A cysteine set between a proline and a methionine marks the binding site on the target, a DUF2513 domain-containing protein from Peptoniphilus. It lies in a loop, next to strands that carry both hydrophobic and charged side chains.

Target sequence: MIILKRDLDLIRDMLIKIEDLTPSKEVTLEDFLELSSDKDKLYYHLELIIDNNFISYKAMPCMGAKYNLFIIHRLTSQGHDYLDSVRDPGIYKETKSKIGSLVKSCSLAVFQATAESVIKSHLGI

Starting minibinder, 92 residues: DFQYVKAEAIKAMEQMIAKLAKKGDNASRFGILFLEINIDAMKEATEAEDLRKFIENVHNVFSFYAREVGPEFEEIVKDNLQELKELAWLLQ

This is the structural model for those sequences.
Amino acid sequence: MIILKRDLDLIRDMLIKIEDLTPSKEVTLEDFLELSSDKDKLYYHLELIIDNNFISYKAMPCMGAKYNLFIIHRLTSQGHDYLDSVRDPGIYKETKSKIGSLVKSCSLAVFQATAESVIKSHLGI
Amino acid sequence: DFQYVKAEAIKAMEQMIAKLAKKGDNASRFGILFLEINIDAMKEATEAEDLRKFIENVHNVFSFYAREVGPEFEEIVKDNLQELKELAWLLQ
């Protein structure tokens, strides 16, 4: 039995890769194999990204298949805002430390809010 | 016959893959990936009703996709898609 948990590093790396897309290049889950050879892990995290509305995509339903095919277009505004809040390695590390001191895992929304709070603290606002 | 329809559906999809591989554009790459995923699923089918639904899903989804891509792509795959439709009908 594989226990799937949120991998914040993987989510950040996936969003960075999607941000780097040019207008003429779209990707699918197969394009993330360099980040993880575990397709179950990749698909789970793609679904988390979709659940949070971080990407624009098209789904091609695959009845009876283990995975649907998702054609990934770009980050949404929400995806950009999330990535911007966690992009800086210092902010990201501090945010993980704050969350890790309180809970073992959290939602992406809680992680983003914490990262934004860390950023505001550094800016004095 | 379940095994006949299954083998012929997979063959039709493999024929589409071979034709699309010659184009090499992104639309063809995505089409090939979709077909490969569904071939893997069809190979595991054990019931005629499930196989019929898998074939119908491939036909419906890929026809819509081909129409969105454009008439050159549609022309490449239309005969194989028609074959899938006929194969699904045999399982009713």

All structures here are predicted, and every effect on binding is a computed judgment of the modelled interface, not a measurement.

The binder meets the target with helices 2 and 3. Each trial mutates the parent sequence, meaning the best design so far, and is compared with it.

## Trial 1

Binder F30, on helix 2, rests against target E26, T28 and I71. What does F30W do?

It is predicted to be strongly deleterious and is dropped. No reliable bound arrangement emerges, suggesting that the indole is too large for this patch.

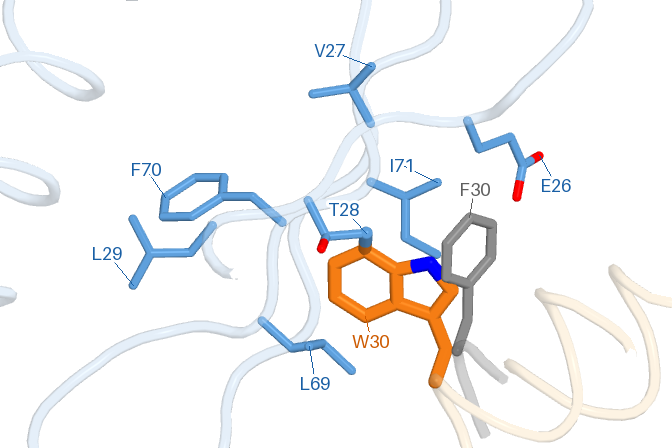
F30W near target E26, T28, L69 and I71, with the old side chain gray, the new one orange and target residues blue. Dashes in these pictures mark polar contacts in a single prediction; the discussion ignores those that don't recur across predictions.

## Trial 2

Binder F34, on helix 2, contacts target M60, C62 and L69, while E68 on helix 3 forms a salt bridge with target K58. How do F34M and E68W fare together?

The variant is predicted to bind far more weakly and is discarded. Its placement is uncertain; losing the phenyl ring, the charge pair or both could be responsible.

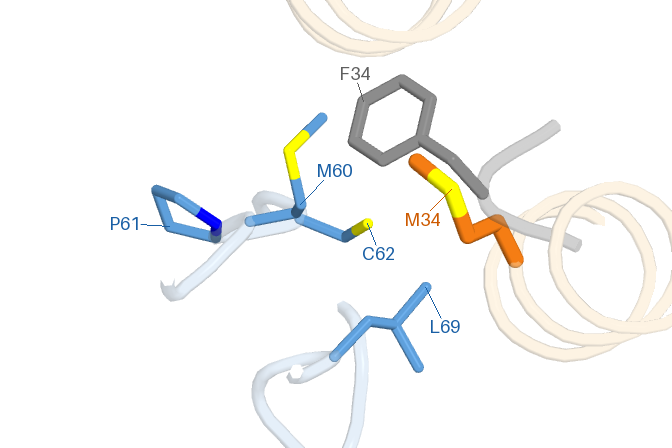
F34M beside target M60, P61, C62 and L69.

## Trial 3

On helix 3, binder F54 lies against target loop residues M63 and G64. What follows from F54M?

The mutation is predicted to be strongly beneficial and enters the parent sequence. The new methionine contacts only target G64. A flexible chain may fit the loop more easily than a rigid ring.

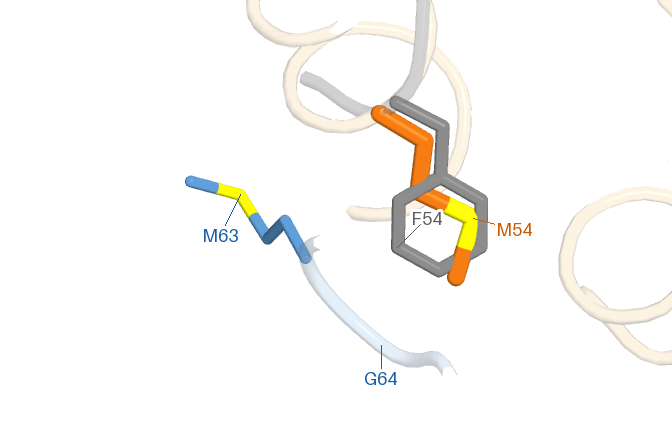
F54M beside target M63 and G64.

## Trial 4

Binder L33 on helix 2 touches target E30, and F64 on helix 3 has no consistent partner. What is the effect of L33Q with E64 introduced by F64E?

This variant is predicted to bind more tightly, and both mutations carry forward. Binder Q33 hydrogen-bonds to target T28 and contacts E30 and L69, while binder E64 grazes target K58. Polar side chains plausibly suit these polar neighbors, though neither mutation is tested alone.

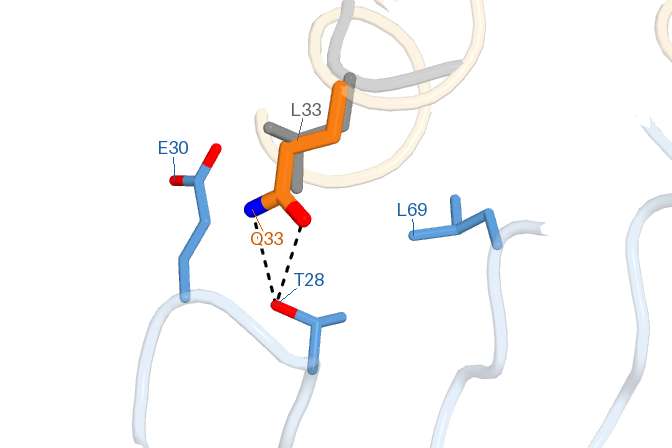
L33Q with target T28, E30 and L69.

## Trial 5

In the parent sequence, binder F34 sits against target M60 and C62. How does F34V compare?

Much weaker binding is predicted, so phenylalanine stays. No dependable complex is modelled, perhaps because the short, branched valine cannot reach these sulfur-containing side chains.

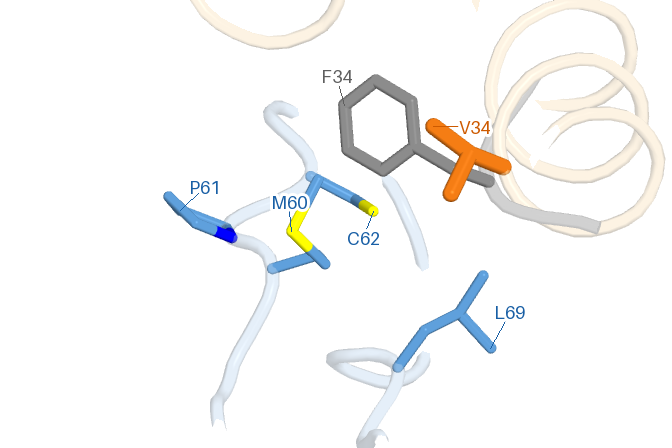
F34V near target M60, C62 and L69.

## Trial 6

Binder R29 on helix 2 brushes target E26, T28 and D31, and binder F34 meets target M60 and C62. What happens with R29K and F34Y?

The pair is predicted to be strongly deleterious and is set aside. The lysine makes no lasting contact. The tyrosine keeps the ring's partners, adds target L69 and hydrogen-bonds to the P61 backbone. Elsewhere, binder A41 and M54 gain loop contacts, but Q33 loses its packing, which may outweigh the gains.

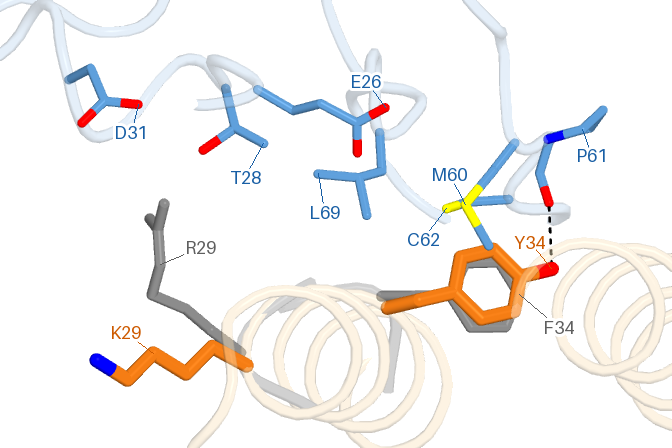
F34Y and R29K with target E26, D31, M60, P61 and C62.

## Trial 7

Binder A41 on helix 2 touches target A65, while binder R29 skims target E26, T28 and D31. Where do R29A and A41T lead?

They are predicted to weaken binding greatly and are not kept. Binder A29 has no regular partner, while T41 hydrogen-bonds to the target M63 backbone and contacts G64 and A65. Binder Q33 and N38 lose packing, hinting that helix 2 sits less snugly.

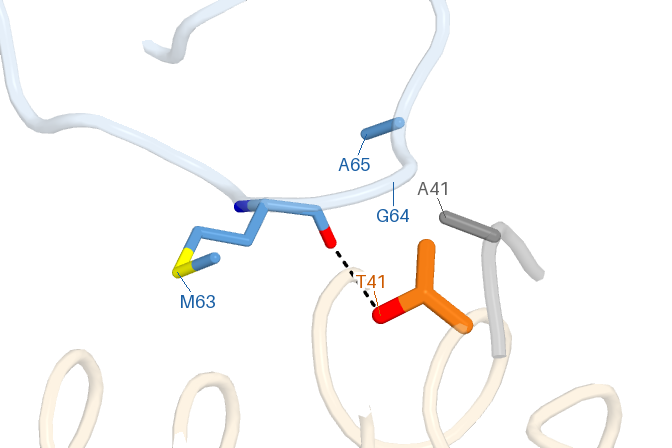
A41T beside target M63, G64 and A65.

## Trial 8

Binder F34 and N38, a turn apart on helix 2, both contact target C62, and the phenylalanine also meets target M60. What comes of F34L plus N38V?

The variant is predicted to bind much more weakly, leaving the parent sequence unchanged. It cannot be placed reliably, possibly because both mutations reshape the surface holding the cysteine.

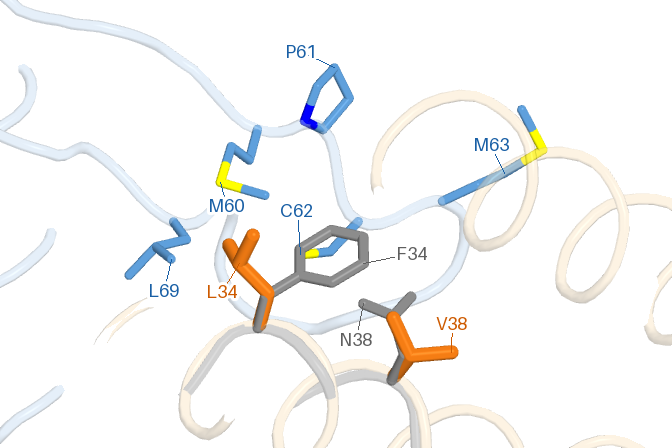
F34L and N38V laid onto the earlier design's pose, near target M60, C62 and M63.

## Trial 9

Binder V5 on helix 1 has no persistent target contact, whereas F34 lies on target M60 and C62. How does V5I with F34W perform?

The combination is predicted to be strongly deleterious and is dropped. Binder I5 stays off the interface. The tryptophan contacts target M60, P61, C62 and L69, hydrogen-bonding to the backbone of the first two. However, binder Q33 loses target L69 and binder V61 loses target M60, so the larger ring may displace its neighbors.

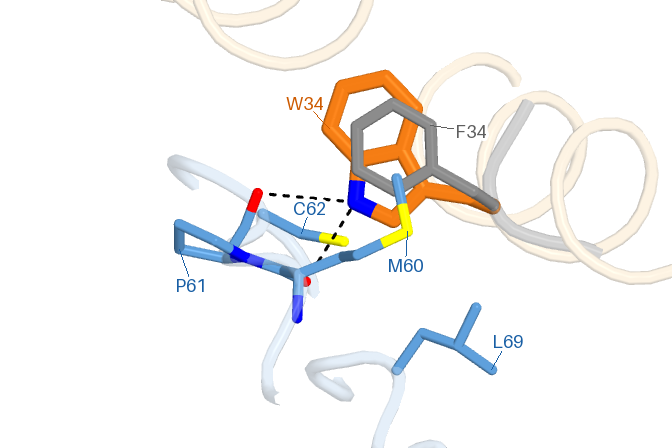
F34W among target M60, P61, C62 and L69.

## Trial 10

Binder F30 contacts target E26, T28 and I71, and Y65 on helix 3 leans on target M60. What do F30L and Y65Q change?

Together they are predicted to be neutral, and the parent sequence stands. The leucine retains target E26 and I71; the glutamine retains target M60 and hydrogen-bonds to K58. Binder R29 gains a hydrogen bond to the target E26 backbone. Neither ring seems essential, although opposing effects could cancel.

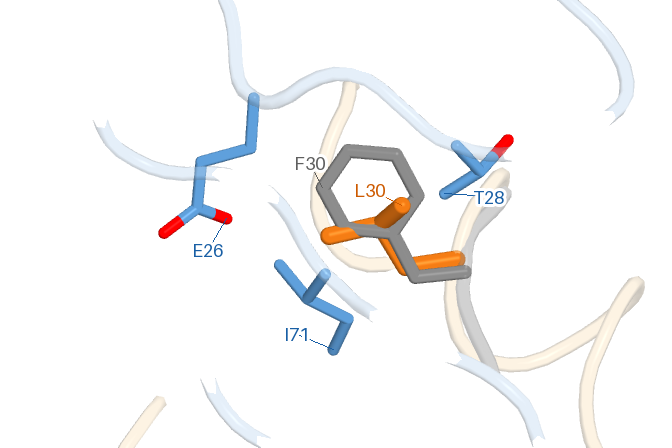
F30L with target E26, T28 and I71.

## Trial 11

Binder N57 on helix 3 hydrogen-bonds to the target P61 backbone and touches M63, while binder E68 pairs with target K58. What results from N57I and E68Q?

Far weaker binding is predicted, and neither is kept. No trustworthy pose appears. Giving up the hydrogen bond, the salt bridge or both may be the cause.

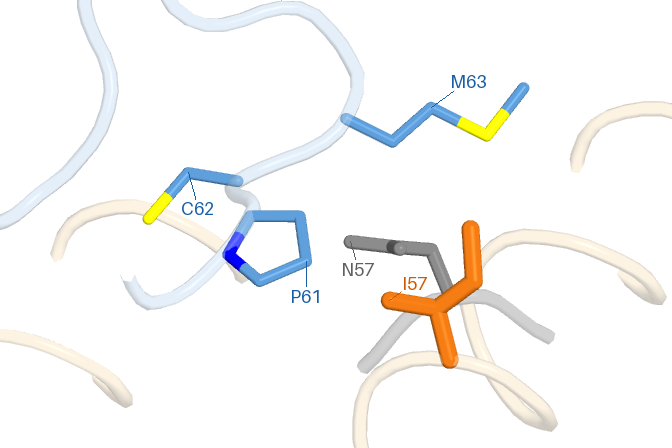
N57I near target P61, C62 and M63.

## Trial 12

Binder W89 on helix 4 makes no sustained contact with the target. What does W89K do?

It is predicted to be neutral and is not adopted. The lysine also lacks a partner, as expected of a position away from the interface.

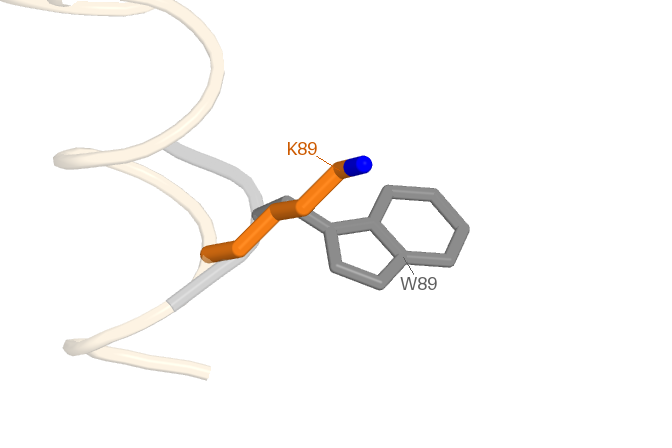
W89K, with no target residue close enough to draw.

## Trial 13

Binder N57 engages the target P61 backbone and M63. How does N57F fare on its own?

It is predicted to be strongly deleterious, so asparagine remains. The bound arrangement becomes uncertain. A phenyl ring cannot replace the amide's hydrogen bond and may crowd the loop.

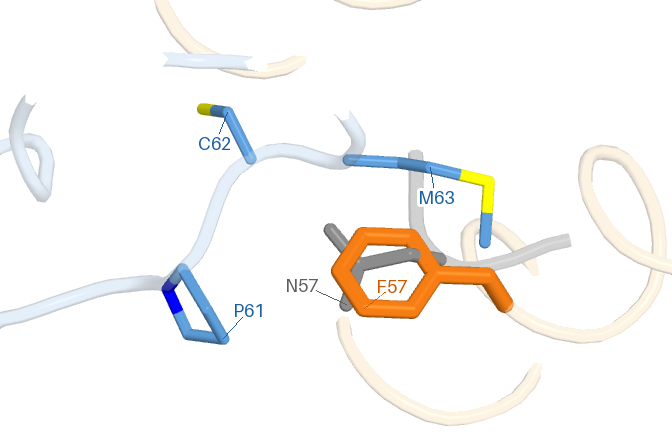
N57F beside target P61, C62 and M63.

## Trial 14

Leucine is closer in size to binder N57, the partner of target P61 and M63. What is the effect of N57L?

This variant is also predicted to bind far more weakly and is discarded. It finds no convincing pose, which suggests that the position needs hydrogen bonding as well as a suitable size.

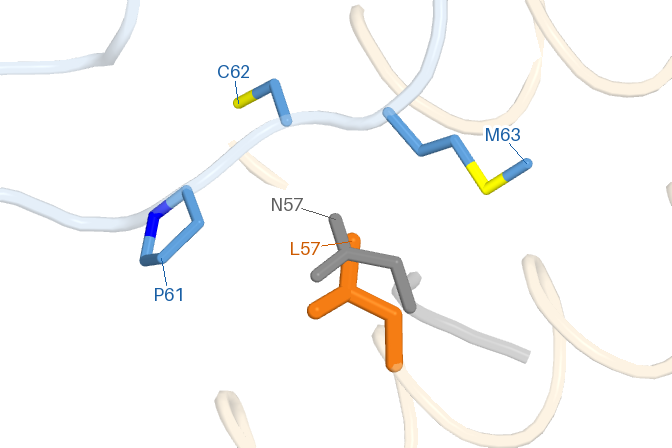
N57L with target P61, C62 and M63.

## Trial 15

Binder F62 on helix 3 only grazes target M60. What follows from F62I?

The mutation is predicted to be deleterious and is left behind. The isoleucine has no stable target contact, but so small a loss does not readily explain the result. The ring might help support the binder's own fold.

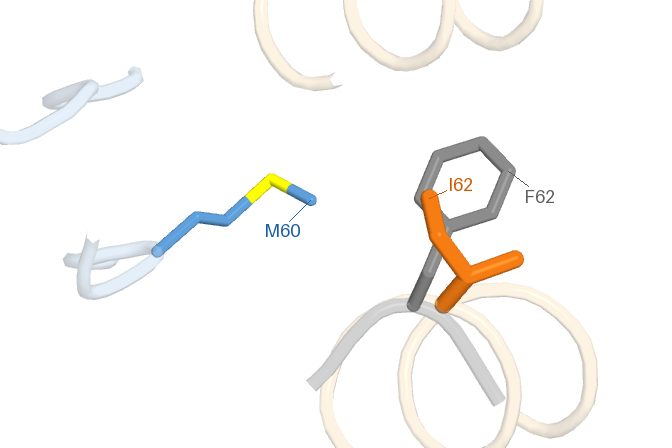
F62I near target M60.

## Trial 16

Binder Q33 hydrogen-bonds to target T28 and contacts E30 and L69, while binder E64 lightly touches target K58. How do Q33W and E64Y compare with the parent sequence?

They are predicted to be strongly deleterious and are dropped. Neither aromatic residue holds a contact, and the binder shifts: its F30 leaves target E26 and I71, and its M54 leaves target G64. Added bulk at either position may force the move.

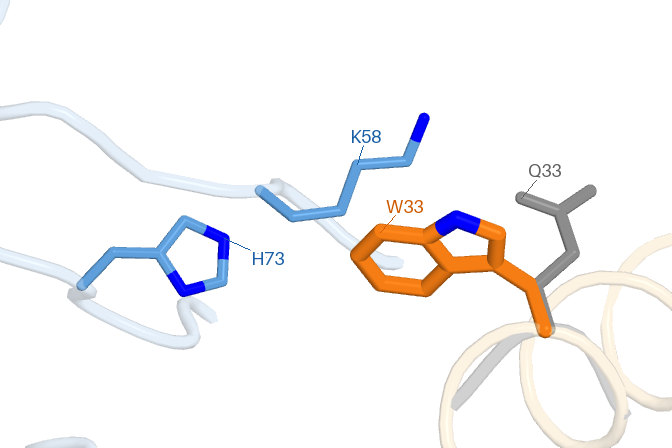
Q33W with the old binder laid onto the new pose, showing target K58 and H73.

## Trial 17

Binder F30 lies against target E26, T28 and I71, and binder M54 against target G64. What happens with F30I and M54Q?

The variant is predicted to bind more tightly and becomes the parent sequence. The isoleucine keeps the ring's partners, and the glutamine contacts target M63 and hydrogen-bonds to its backbone. Binder N26 now touches target K25 and hydrogen-bonds to the E26 backbone, and binder R29 forms a salt bridge with target D31, though binder Q33 loses target L69. The new polar contacts may explain the gain, which cannot be assigned to either mutation alone.

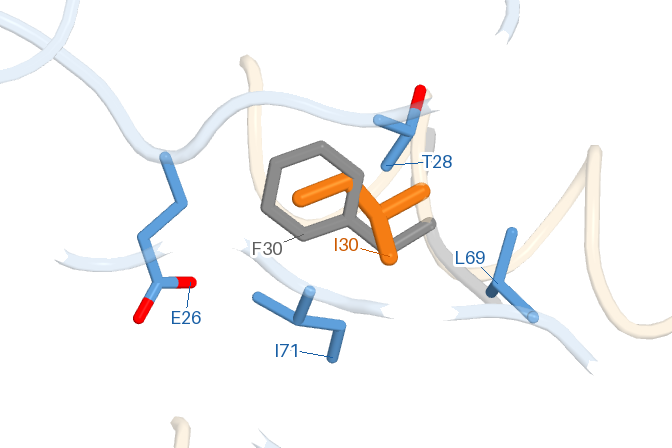
F30I with target E26, T28, L69 and I71.

## What this target wants from a binder

The best design overall comes from trial 17. It carries F30I, L33Q, F54Q (by way of methionine) and F64E, and is predicted to bind far more tightly than the start, with a confidently modelled interface.

Final sequence: DFQYVKAEAIKAMEQMIAKLAKKGDNASRIGIQFLEINIDAMKEATEAEDLRKQIENVHNVFSEYAREVGPEFEEIVKDNLQELKELAWLLQ

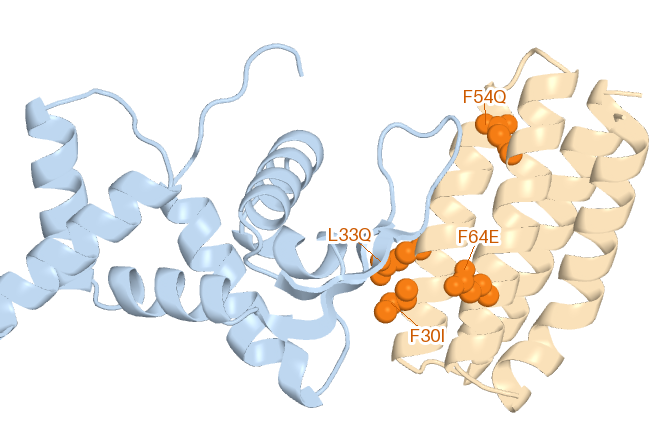
The final complex, with the target pale blue, the binder pale orange and side chains that differ from the start as orange spheres.

The predictions favor two binder anchors: phenylalanine at 34, against target M60, C62 and L69, and asparagine at 57, hydrogen-bonded to the target P61 backbone. Every variant replacing either is predicted to bind far more weakly, although only F34V, N57F and N57L are tested alone.

Around them, the predictions favor a medium-sized hydrophobic residue such as isoleucine at binder position 30, a flexible methionine or glutamine at 54, and keeping F62. Support from paired mutations is less direct for binder Q33 beside target T28, binder R29 near target D31, and binder E64 and E68, which both end up in salt bridges with target K58.

They disfavor tryptophan at binder position 30, hydrophobic replacements at 57, and large aromatics at 33 and 64 together. Even a new hydrogen bond brings no predicted benefit in the variants that alter binder F34 or A41 and lose neighboring packing.